# Single substitutions in a two-helix minibinder against a Bacillota phosphotransferase/anion transporter

The target was a phosphotransferase/anion transporter from Bacillota, here possibly a single domain of the protein.

Target sequence: MSELFAKEHIKLNLDLKDKDAYLRYIAQLALELGIGKEAQGVYEGLVKRENEFATNLGGGIAIPHTKSEHILKPAVLVLKPRREVAWGDGGEEGVRVIIGILSRNEQGGNAHLELLASLARKLIDGVFKKILVTSGSEEEIFFLVEQALYS

Starting minibinder sequence: MTEMEFHAAAQVYEGLRAERRARRRGRDGDAAYRRLLRNVFAFLAEMFGLPPDYPIDEIFDRVERRIRAQ

The two are predicted to dock like this:
Amino acid sequence: MSELFAKEHIKLNLDLKDKDAYLRYIAQLALELGIGKEAQGVYEGLVKRENEFATNLGGGIAIPHTKSEHILKPAVLVLKPRREVAWGDGGEEGVRVIIGILSRNEQGGNAHLELLASLARKLIDGVFKKILVTSGSEEEIFFLVEQALYS
Amino acid sequence: MTEMEFHAAAQVYEGLRAERRARRRGRDGDAAYRRLLRNVFAFLAEMFGLPPDYPIDEIFDRVERRIRAQ
């Protein structure tokens, strides 16, 4: 059963070239996990959103996201690069945690809206962000994010 | 705004108020807070189906008015 967030949504110790490579990785991972119906469409949605202004929250975290027809089910993905990744123009902090948020186009309200808002509330919290940035444990990251979604 | 949308916006509004109070003690500058606000709000606007340039103050005004009306 696919869930909004599961352990296979966490990928640690990645060492990709740049921001664009991470956006492509998110799209490919979404395809592999059955979240997206094709990688290019998911990738293009992520790029379109980033082009408005980069999703760098500060504190080492980015939240690339998209809502599109190419997404079959909503998902939260957590990627941790081995090294800081530039995310934005030259003035922002590098990121060490990339939280991909993929949402379906659907009529009416988003069934996961309250869960995503709960996560967003936690990502505003500087202490929560610091713990997430410094963790190297898949189990700890899974627990932190799941609690943020469901608390 | 639906009840689900109201509750979601209210959670984020509460978090932003708490973080704003914490920053008044000199942890981060106003520019860092404004960047955080811009990003969180654009994310919520997408989830609500609002334009990405929707004014943040208007969303919070709607939440606050709704809270006062209860």
């Amino acid at each position: 059963m696919s869930e909004l967030f599961a352990k296979e949504h966490i990928k640690l110790n990645l060492d990709l070239k740049d921001k664009d490579a991470y956006l492509r990785y998110i799209a490919q991972l979404a395809l592999e996990l059955g979240i997206g119906k094709e990688a290019q469409g998911v990738y293009e949605g992520l790029v379109k959103r980033e082009n408005e202004f980069a999703t760098n929250l500060g504190g080492g975290i980015a939240i690339p996201h998209t809502k599109s027809e190419h997404i079959l089910k909503p998902a939260v993905l957590v990627l941790k690069p081995r090294r800081e990744v530039a995310w934005g123009d030259g003035g922002e902090e590098g990121v060490r945690v990339i939280i991909g948020i993929l949402s379906r186009n659907e009529q009416g309200g988003n069934a996961h809206l309250e869960l995503l808002a709960s996560l967003a509330r936690k990502l505003i919290d500087g202490v929560f962000k610091k713990i997430l940035v410094t963790s190297g444990s898949e189990e700890e990251i899974f627990f932190l994010v799941e609690q943020a979604l469901y608390s | 705004m639906t009840e689900m949308e109201f509750h979601a916006a209210a959670q984020v509004y509460e978090g932003l108020r708490a973080e704003r109070r914490a920053r008044r003690r000199g942890r981060d500058g106003d520019a860092a807070y404004r960047r955080l606000l811009r990003n969180v709000f654009a994310f919520l606007a997408e989830m609500f189906g609002l334009p990405p340039d929707y004014p943040i103050d208007e969303i919070f005004d709607r939440v606050e008015r709704r809270i006062r009306a209860q």

Every structure and every effect on binding described below was computed by a structure prediction model from its own modelled interfaces; nothing was measured.

## Phe43Glu

When Phe43Glu was introduced into the starting design, the first parent, predicted binding to the target weakened. Phe43 lay in the binder's second helix, where its ring filled a pocket lined by target Ile63, His65, Ile101, Leu116 and Ala120. The model could not place the Glu43 variant reliably, so its contacts cannot be read. A charged carboxylate probably suited this largely apolar pocket poorly. The parent was retained.

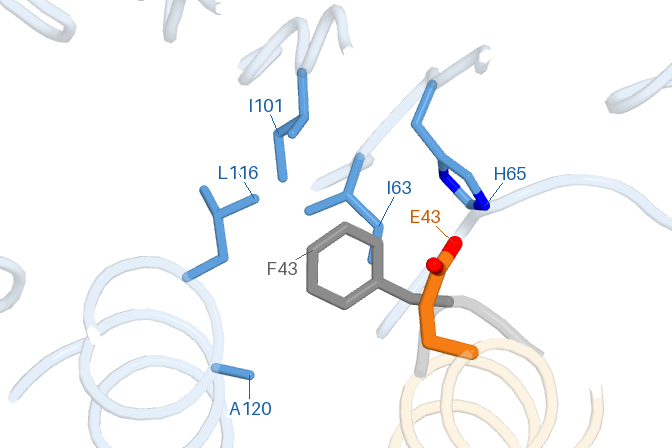
Close-up of Phe43Glu laid onto the earlier design's pose, with the old side chain in gray, the new one in orange and target Ile63, His65, Ile101, Leu116 and Ala120 in blue. Dashes in these pictures mark polar contacts in a single prediction; the description keeps to bonds found in a majority of the models.

## Arg38Lys

Predicted binding after Arg38Lys was about the same. Arg38, also in the second helix, rested against target Phe53, and Lys38 did likewise. Elsewhere, the hydrogen bond between binder His7 and target Glu114 disappeared from the model without a visible penalty. The preserved contact with Phe53 probably accounts for the small effect. The substitution was not carried forward.

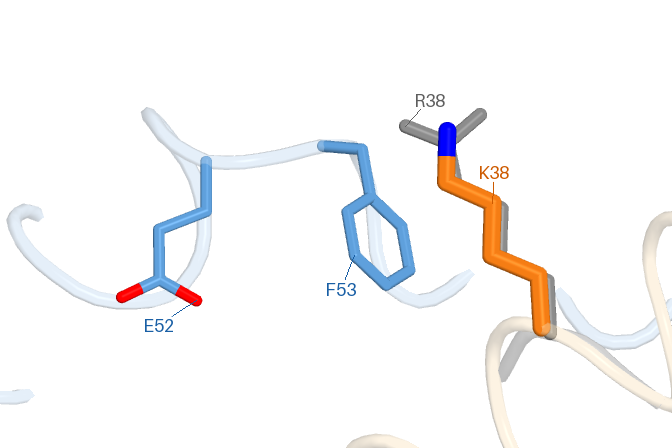
Close-up of Arg38Lys, with target Glu52 and Phe53.

## Gln11Trp

Incorporating Gln11Trp was predicted to reduce affinity. Gln11 sat in the first helix against target Ser118, a small polar residue. With Trp11 the model no longer settled on a dependable arrangement, and no new contacts can be described. The large, mostly apolar indole was perhaps too bulky for a site that had held a slimmer polar side chain. The parent kept Gln11.

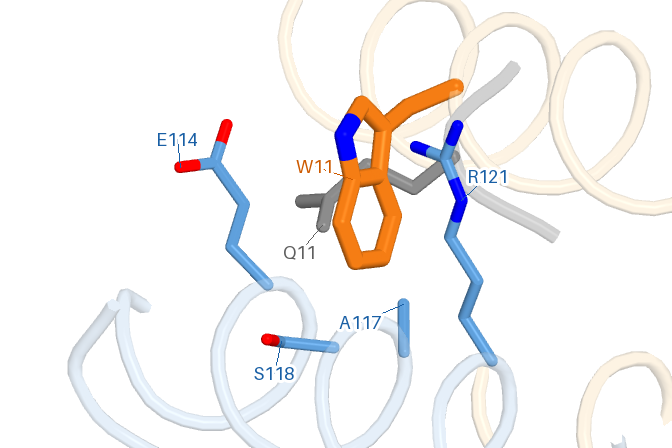
Close-up of Gln11Trp, with target Glu114, Ala117, Ser118 and Arg121.

## Met47Pro

When Met47Pro was introduced into the parent, predicted binding weakened. Met47 belonged to the second helix and touched target Leu113 with its flexible, apolar side chain. The Pro47 variant had no trustworthy placement on the target. Proline disrupts helices when placed within them, so the substitution may have disturbed the binder's own fold as well as removing an apolar contact. It was set aside.

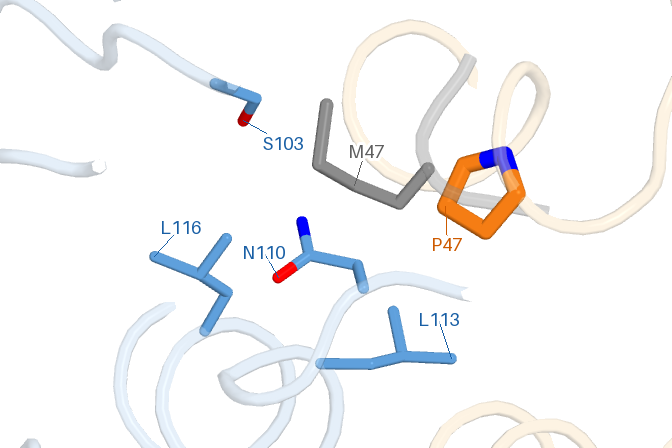
Close-up of Met47Pro, with target Ser103, Asn110, Leu113 and Leu116.

## Glu14Gln

Predicted binding after Glu14Gln was about the same. In the parent, Glu14 of the first helix formed a salt bridge with target Arg121. Gln14, similar in size but uncharged, made no lasting contact with the target. The loss of an ion pair at so little cost suggests that this pair contributed little to the modelled affinity. The parent, with Glu14, remained the reference.

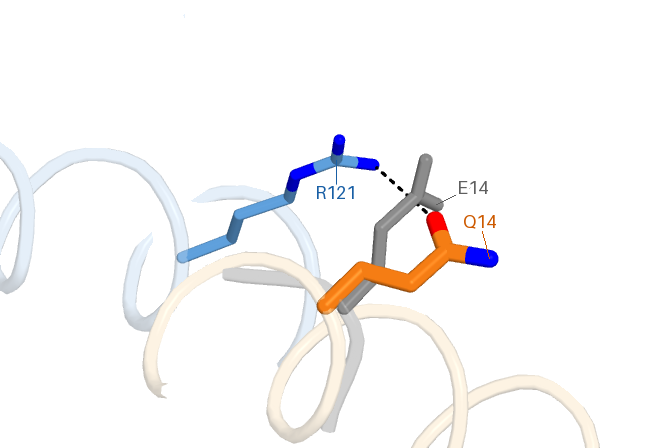
Close-up of Glu14Gln, with target Arg121.

## His7Arg

Incorporating His7Arg was predicted to boost affinity, and the substitution was carried forward. His7, near the start of the first helix, had been hydrogen-bonded to target Glu114 and lay against it. Arg7 kept that contact and added a salt bridge to the same residue. Arginine carries a full positive charge at neutral pH, whereas histidine is mostly neutral, which probably made Arg7 the better partner for an acidic side chain.

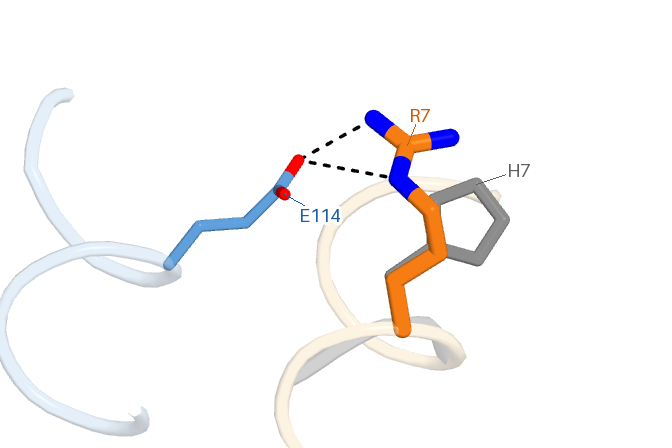
Close-up of His7Arg, with target Glu114.

## Gln11Ala

When Gln11Ala was introduced into the new parent, which carried Arg7, predicted binding weakened greatly. Gln11 still lay against target Ser118, and the Ala11 variant could not be positioned with any certainty. Alanine is shorter and has no polar group, so it probably could not replace what glutamine offered here. Since the much larger Trp11 had also been unfavorable, an intermediate size appeared to suit the position. Gln11 was kept.

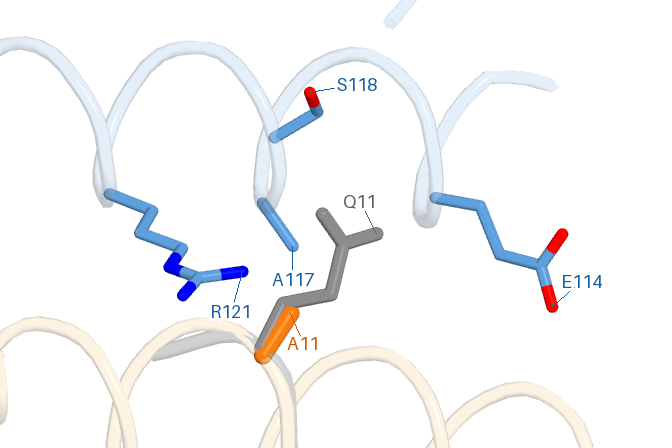
Close-up of Gln11Ala, with target Glu114, Ala117, Ser118 and Arg121.

## Arg7Tyr

Predicted binding after Arg7Tyr was weaker. The substitution replaced the recently adopted Arg7, which paired with target Glu114 through a salt bridge. Tyrosine could still hydrogen-bond but is neutral at ordinary pH, and the model gave no reliable view of how it would sit. Loss of the positive charge opposite Glu114 is the likeliest reason for the decline. The parent retained Arg7.

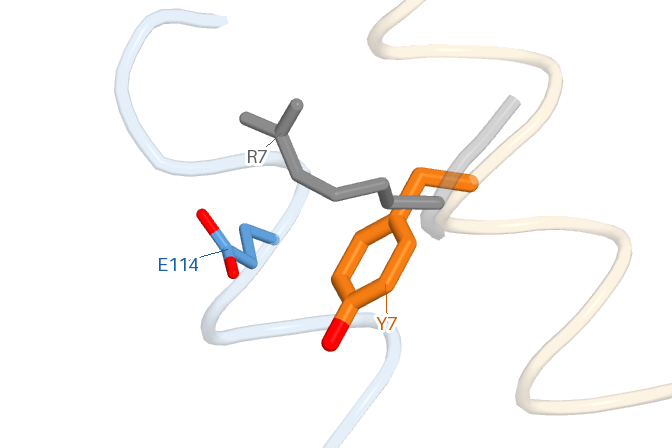
Close-up of Arg7Tyr, with target Glu114.

## Glu19Leu

Incorporating Glu19Leu was predicted to reduce affinity. Glu19, toward the end of the first helix, lay against target Ile124. A leucine might have been expected to suit an isoleucine neighbor, yet the Leu19 variant could not be placed dependably. The listed contacts do not explain why the charged residue was preferred. Glu19 stayed in the parent.

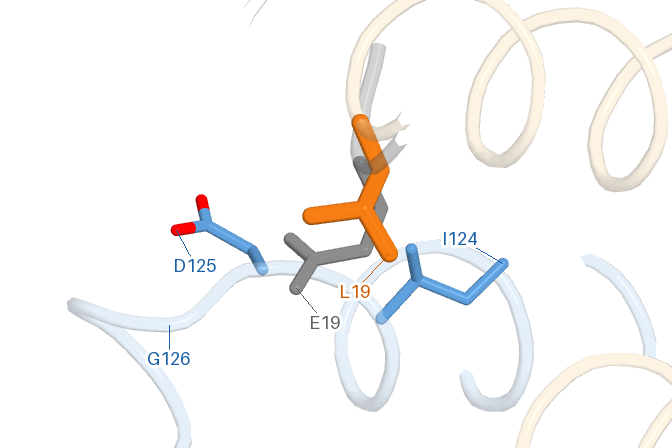
Close-up of Glu19Leu, with target Ile124, Asp125 and Gly126.

## Arg38Ser

When Arg38Ser was introduced into the parent, predicted binding was left essentially unchanged. Arg38 touched target Phe53, and the much smaller, uncharged Ser38 still reached it. As Lys38 had also made little difference, neither the length nor the charge of this side chain seemed important to the modelled interface. The parent kept Arg38.

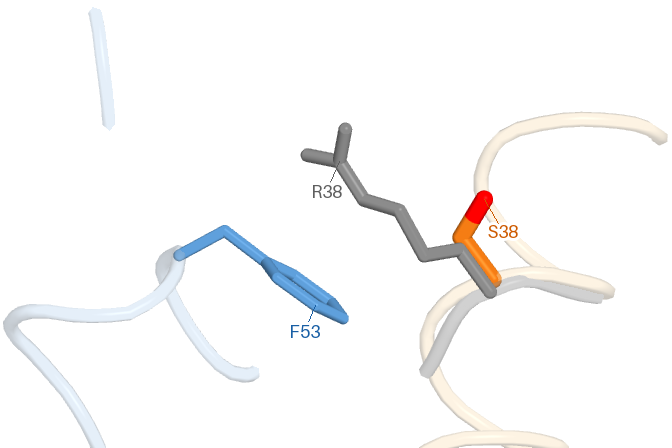
Close-up of Arg38Ser, with target Phe53.

## Val40Ala

Predicted binding after Val40Ala was about the same. Val40, in the second helix, made an apolar contact with target Ile124 that the smaller Ala40 did not maintain. At the same time, the backbone of binder Met47 gained a hydrogen bond to target Lys67. That gain may have offset the lost contact, or the contact may have mattered little; the model does not separate the two. Val40 was retained.

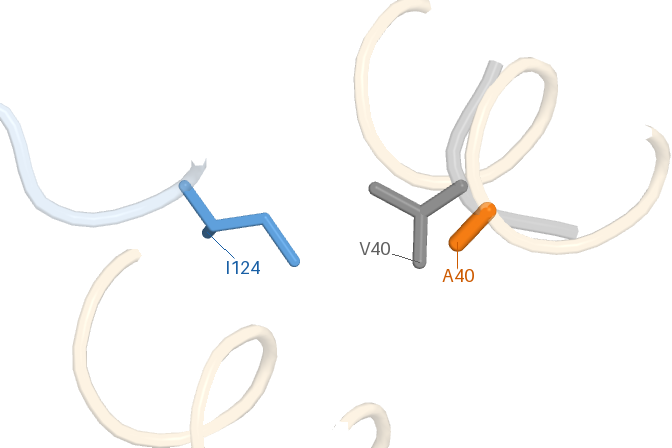
Close-up of Val40Ala, with target Ile124.

## Pro52Ile

Incorporating Pro52Ile was predicted to boost affinity, and Ile52 joined Arg7 in the parent. Position 52 lay in the loop after the second helix, where Pro52 had no persistent contact with the target in the immediate parent. Ile52 reached target Arg49, Glu52 and Phe53. Its larger apolar side chain probably gained most from the neighboring phenylalanine. Elsewhere, binder Glu19 acquired a hydrogen bond to the backbone of target Gly126, which may also have helped.

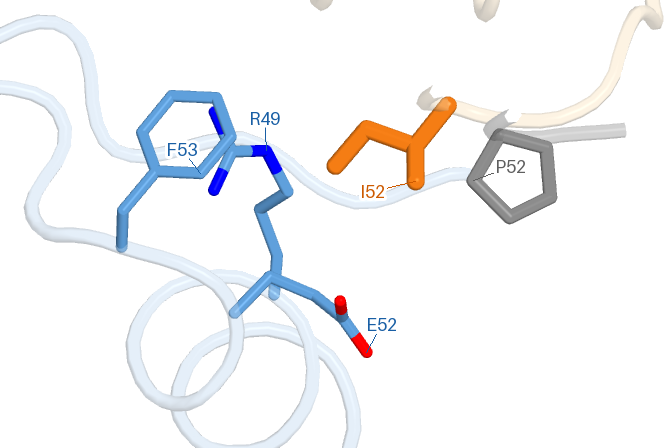
Close-up of Pro52Ile, with target Arg49, Glu52 and Phe53.

## Glu14Asp

When Glu14Asp was introduced into this parent, predicted binding weakened. Glu14 now made only marginal contact with target Arg121, whereas Asp14 lay against that arginine and formed a salt bridge with it. By contacts alone the variant should have been at least equal, so they do not explain the decline. The result did agree with Glu14Gln in one respect: a salt bridge to Arg121 was no guide to affinity here. Glu14 was kept.

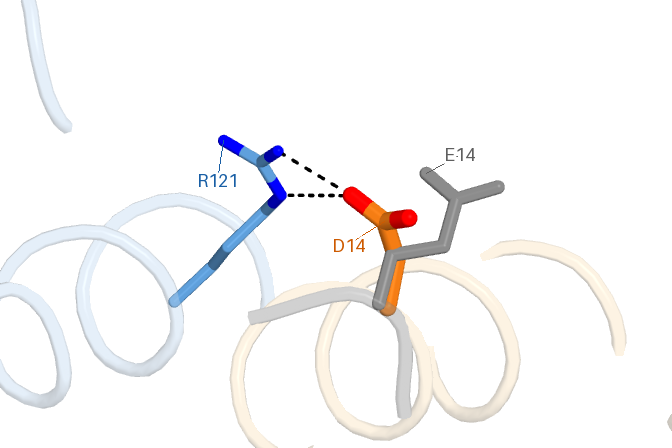
Close-up of Glu14Asp, with target Arg121.

## Glu46Asp

Predicted binding after Glu46Asp was about the same. Glu46, in the second helix, was hydrogen-bonded to target His65 and to the backbone of target Lys67, and also lay against Lys67. The shorter Asp46 kept only a contact with His65. The negative charge was preserved, and the lost hydrogen bonds apparently added little to the modelled affinity. The parent was unchanged.

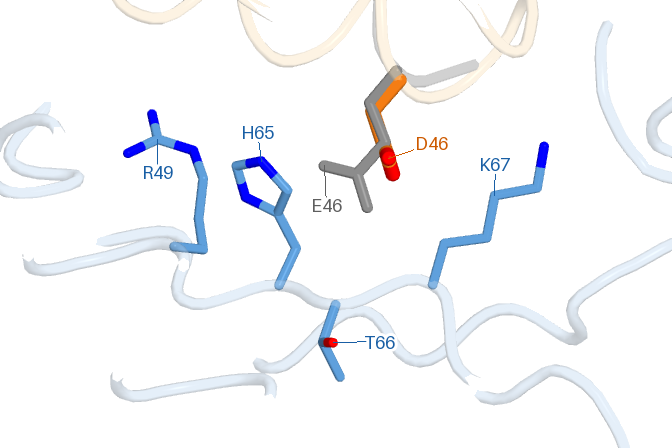
Close-up of Glu46Asp, with target Arg49, His65, Thr66 and Lys67.

## Glu5Asp

Incorporating Glu5Asp was predicted to reduce affinity greatly. Glu5, near the start of the first helix, lay against target Leu113. Asp5 has the same charge on a side chain one carbon shorter, and its variant had no dependable position on the target. Reduced reach toward Leu113 may have contributed, but the contacts do not account for so large an effect. Glu5 was retained.

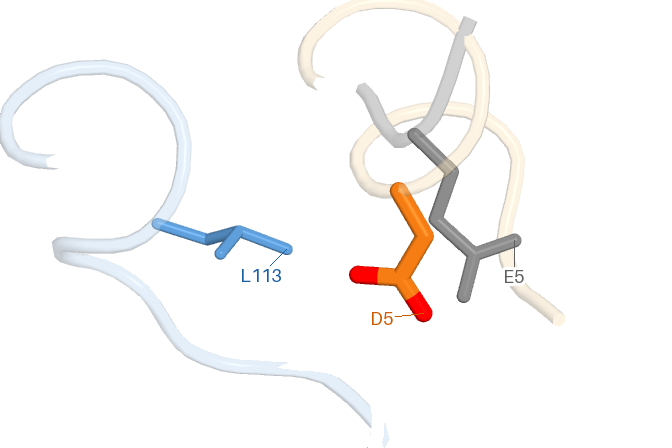
Close-up of Glu5Asp, with target Leu113.

## Leu36Tyr

When Leu36Tyr was introduced into the parent, predicted binding weakened greatly. Leu36, in the second helix, fitted against target Leu57 and Ile124, an apolar pairing on both sides. The model could not settle the Tyr36 variant. Tyrosine is bulkier and carries a polar hydroxyl, so it was probably a poor substitute in this greasy setting. The parent kept Leu36.

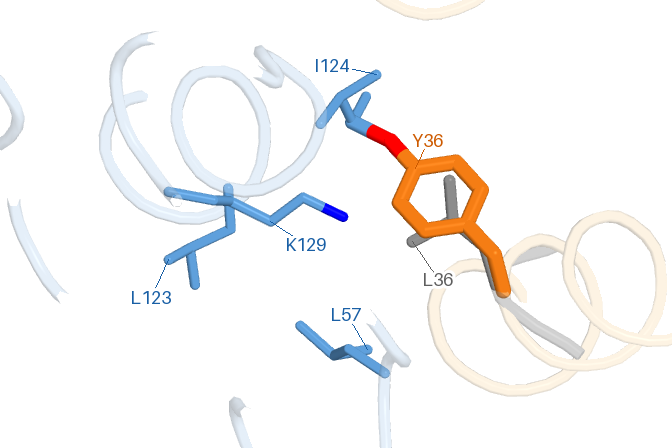
Close-up of Leu36Tyr, with target Leu57, Leu123, Ile124 and Lys129.

## Phe48Met

Predicted binding after Phe48Met was much stronger, and the substitution was carried forward. Phe48, in the second helix, touched target Leu113, and Met48 preserved that contact. The surroundings shifted: binder Gln11 left target Ser118 and instead lay against and hydrogen-bonded to target Arg121, while binder Met47 lost its contact with Leu113. Methionine's slimmer, more flexible side chain perhaps allowed this rearrangement.

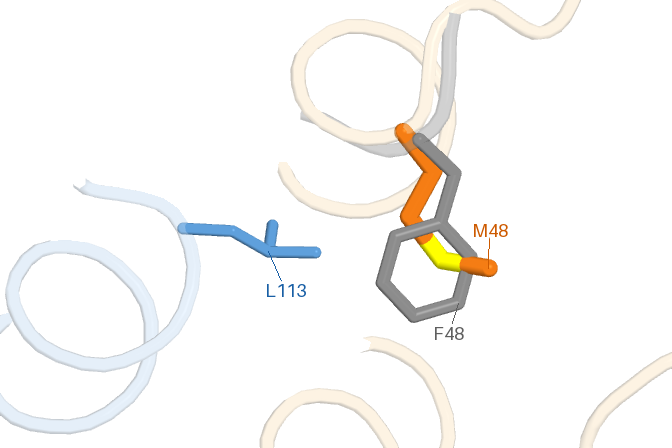
Close-up of Phe48Met, with target Leu113.

## The final design

The strongest predicted binder was the last parent, which combined His7Arg, Pro52Ile and Phe48Met. Its modelled interface was confident, and its computed affinity was far above that of the starting design.

Final minibinder sequence: MTEMEFRAAAQVYEGLRAERRARRRGRDGDAAYRRLLRNVFAFLAEMMGLPIDYPIDEIFDRVERRIRAQ

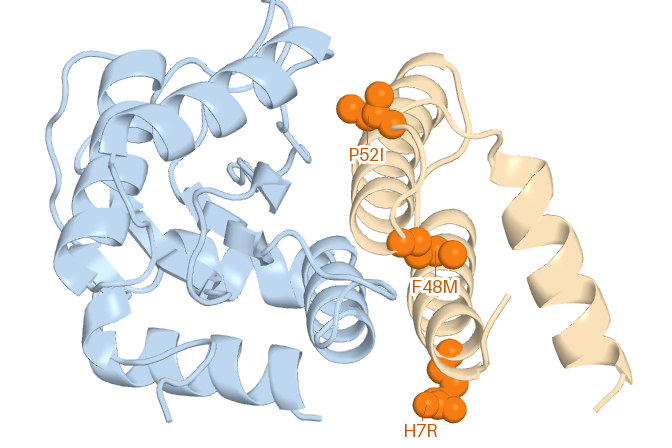
The whole final complex, with the target in pale blue, the binder in pale orange and the side chains that differ from the start as orange spheres.

## What this target wants from a binder

The predictions favor an apolar core from the binder's second helix. Position 43 should hold an apolar side chain such as Phe in the pocket around target Ile63, Ile101, Leu116 and Ala120, and not an acid. Position 36 favors Leu over Tyr beside Ile124. Position 48 favors Met over Phe against Leu113, and proline should be avoided at position 47.

Along the first helix, position 7 favors Arg, whose positive charge meets target Glu114. Position 11 favors Gln over both the smaller Ala and the larger Trp. Glu is preferred to Asp at position 5 and to Leu at position 19, although the contacts explain neither preference fully. At position 14, Glu and Gln were equivalent and Asp was worse, so an added salt bridge to Arg121 should not be assumed to help.

In the loop, Ile at position 52 is favored over Pro, probably for its apolar contact with target Phe53. Positions 38, 40 and 46 tolerated the changes tried, which leaves them freer for other design needs. These preferences were each computed in one particular parent and could shift in another.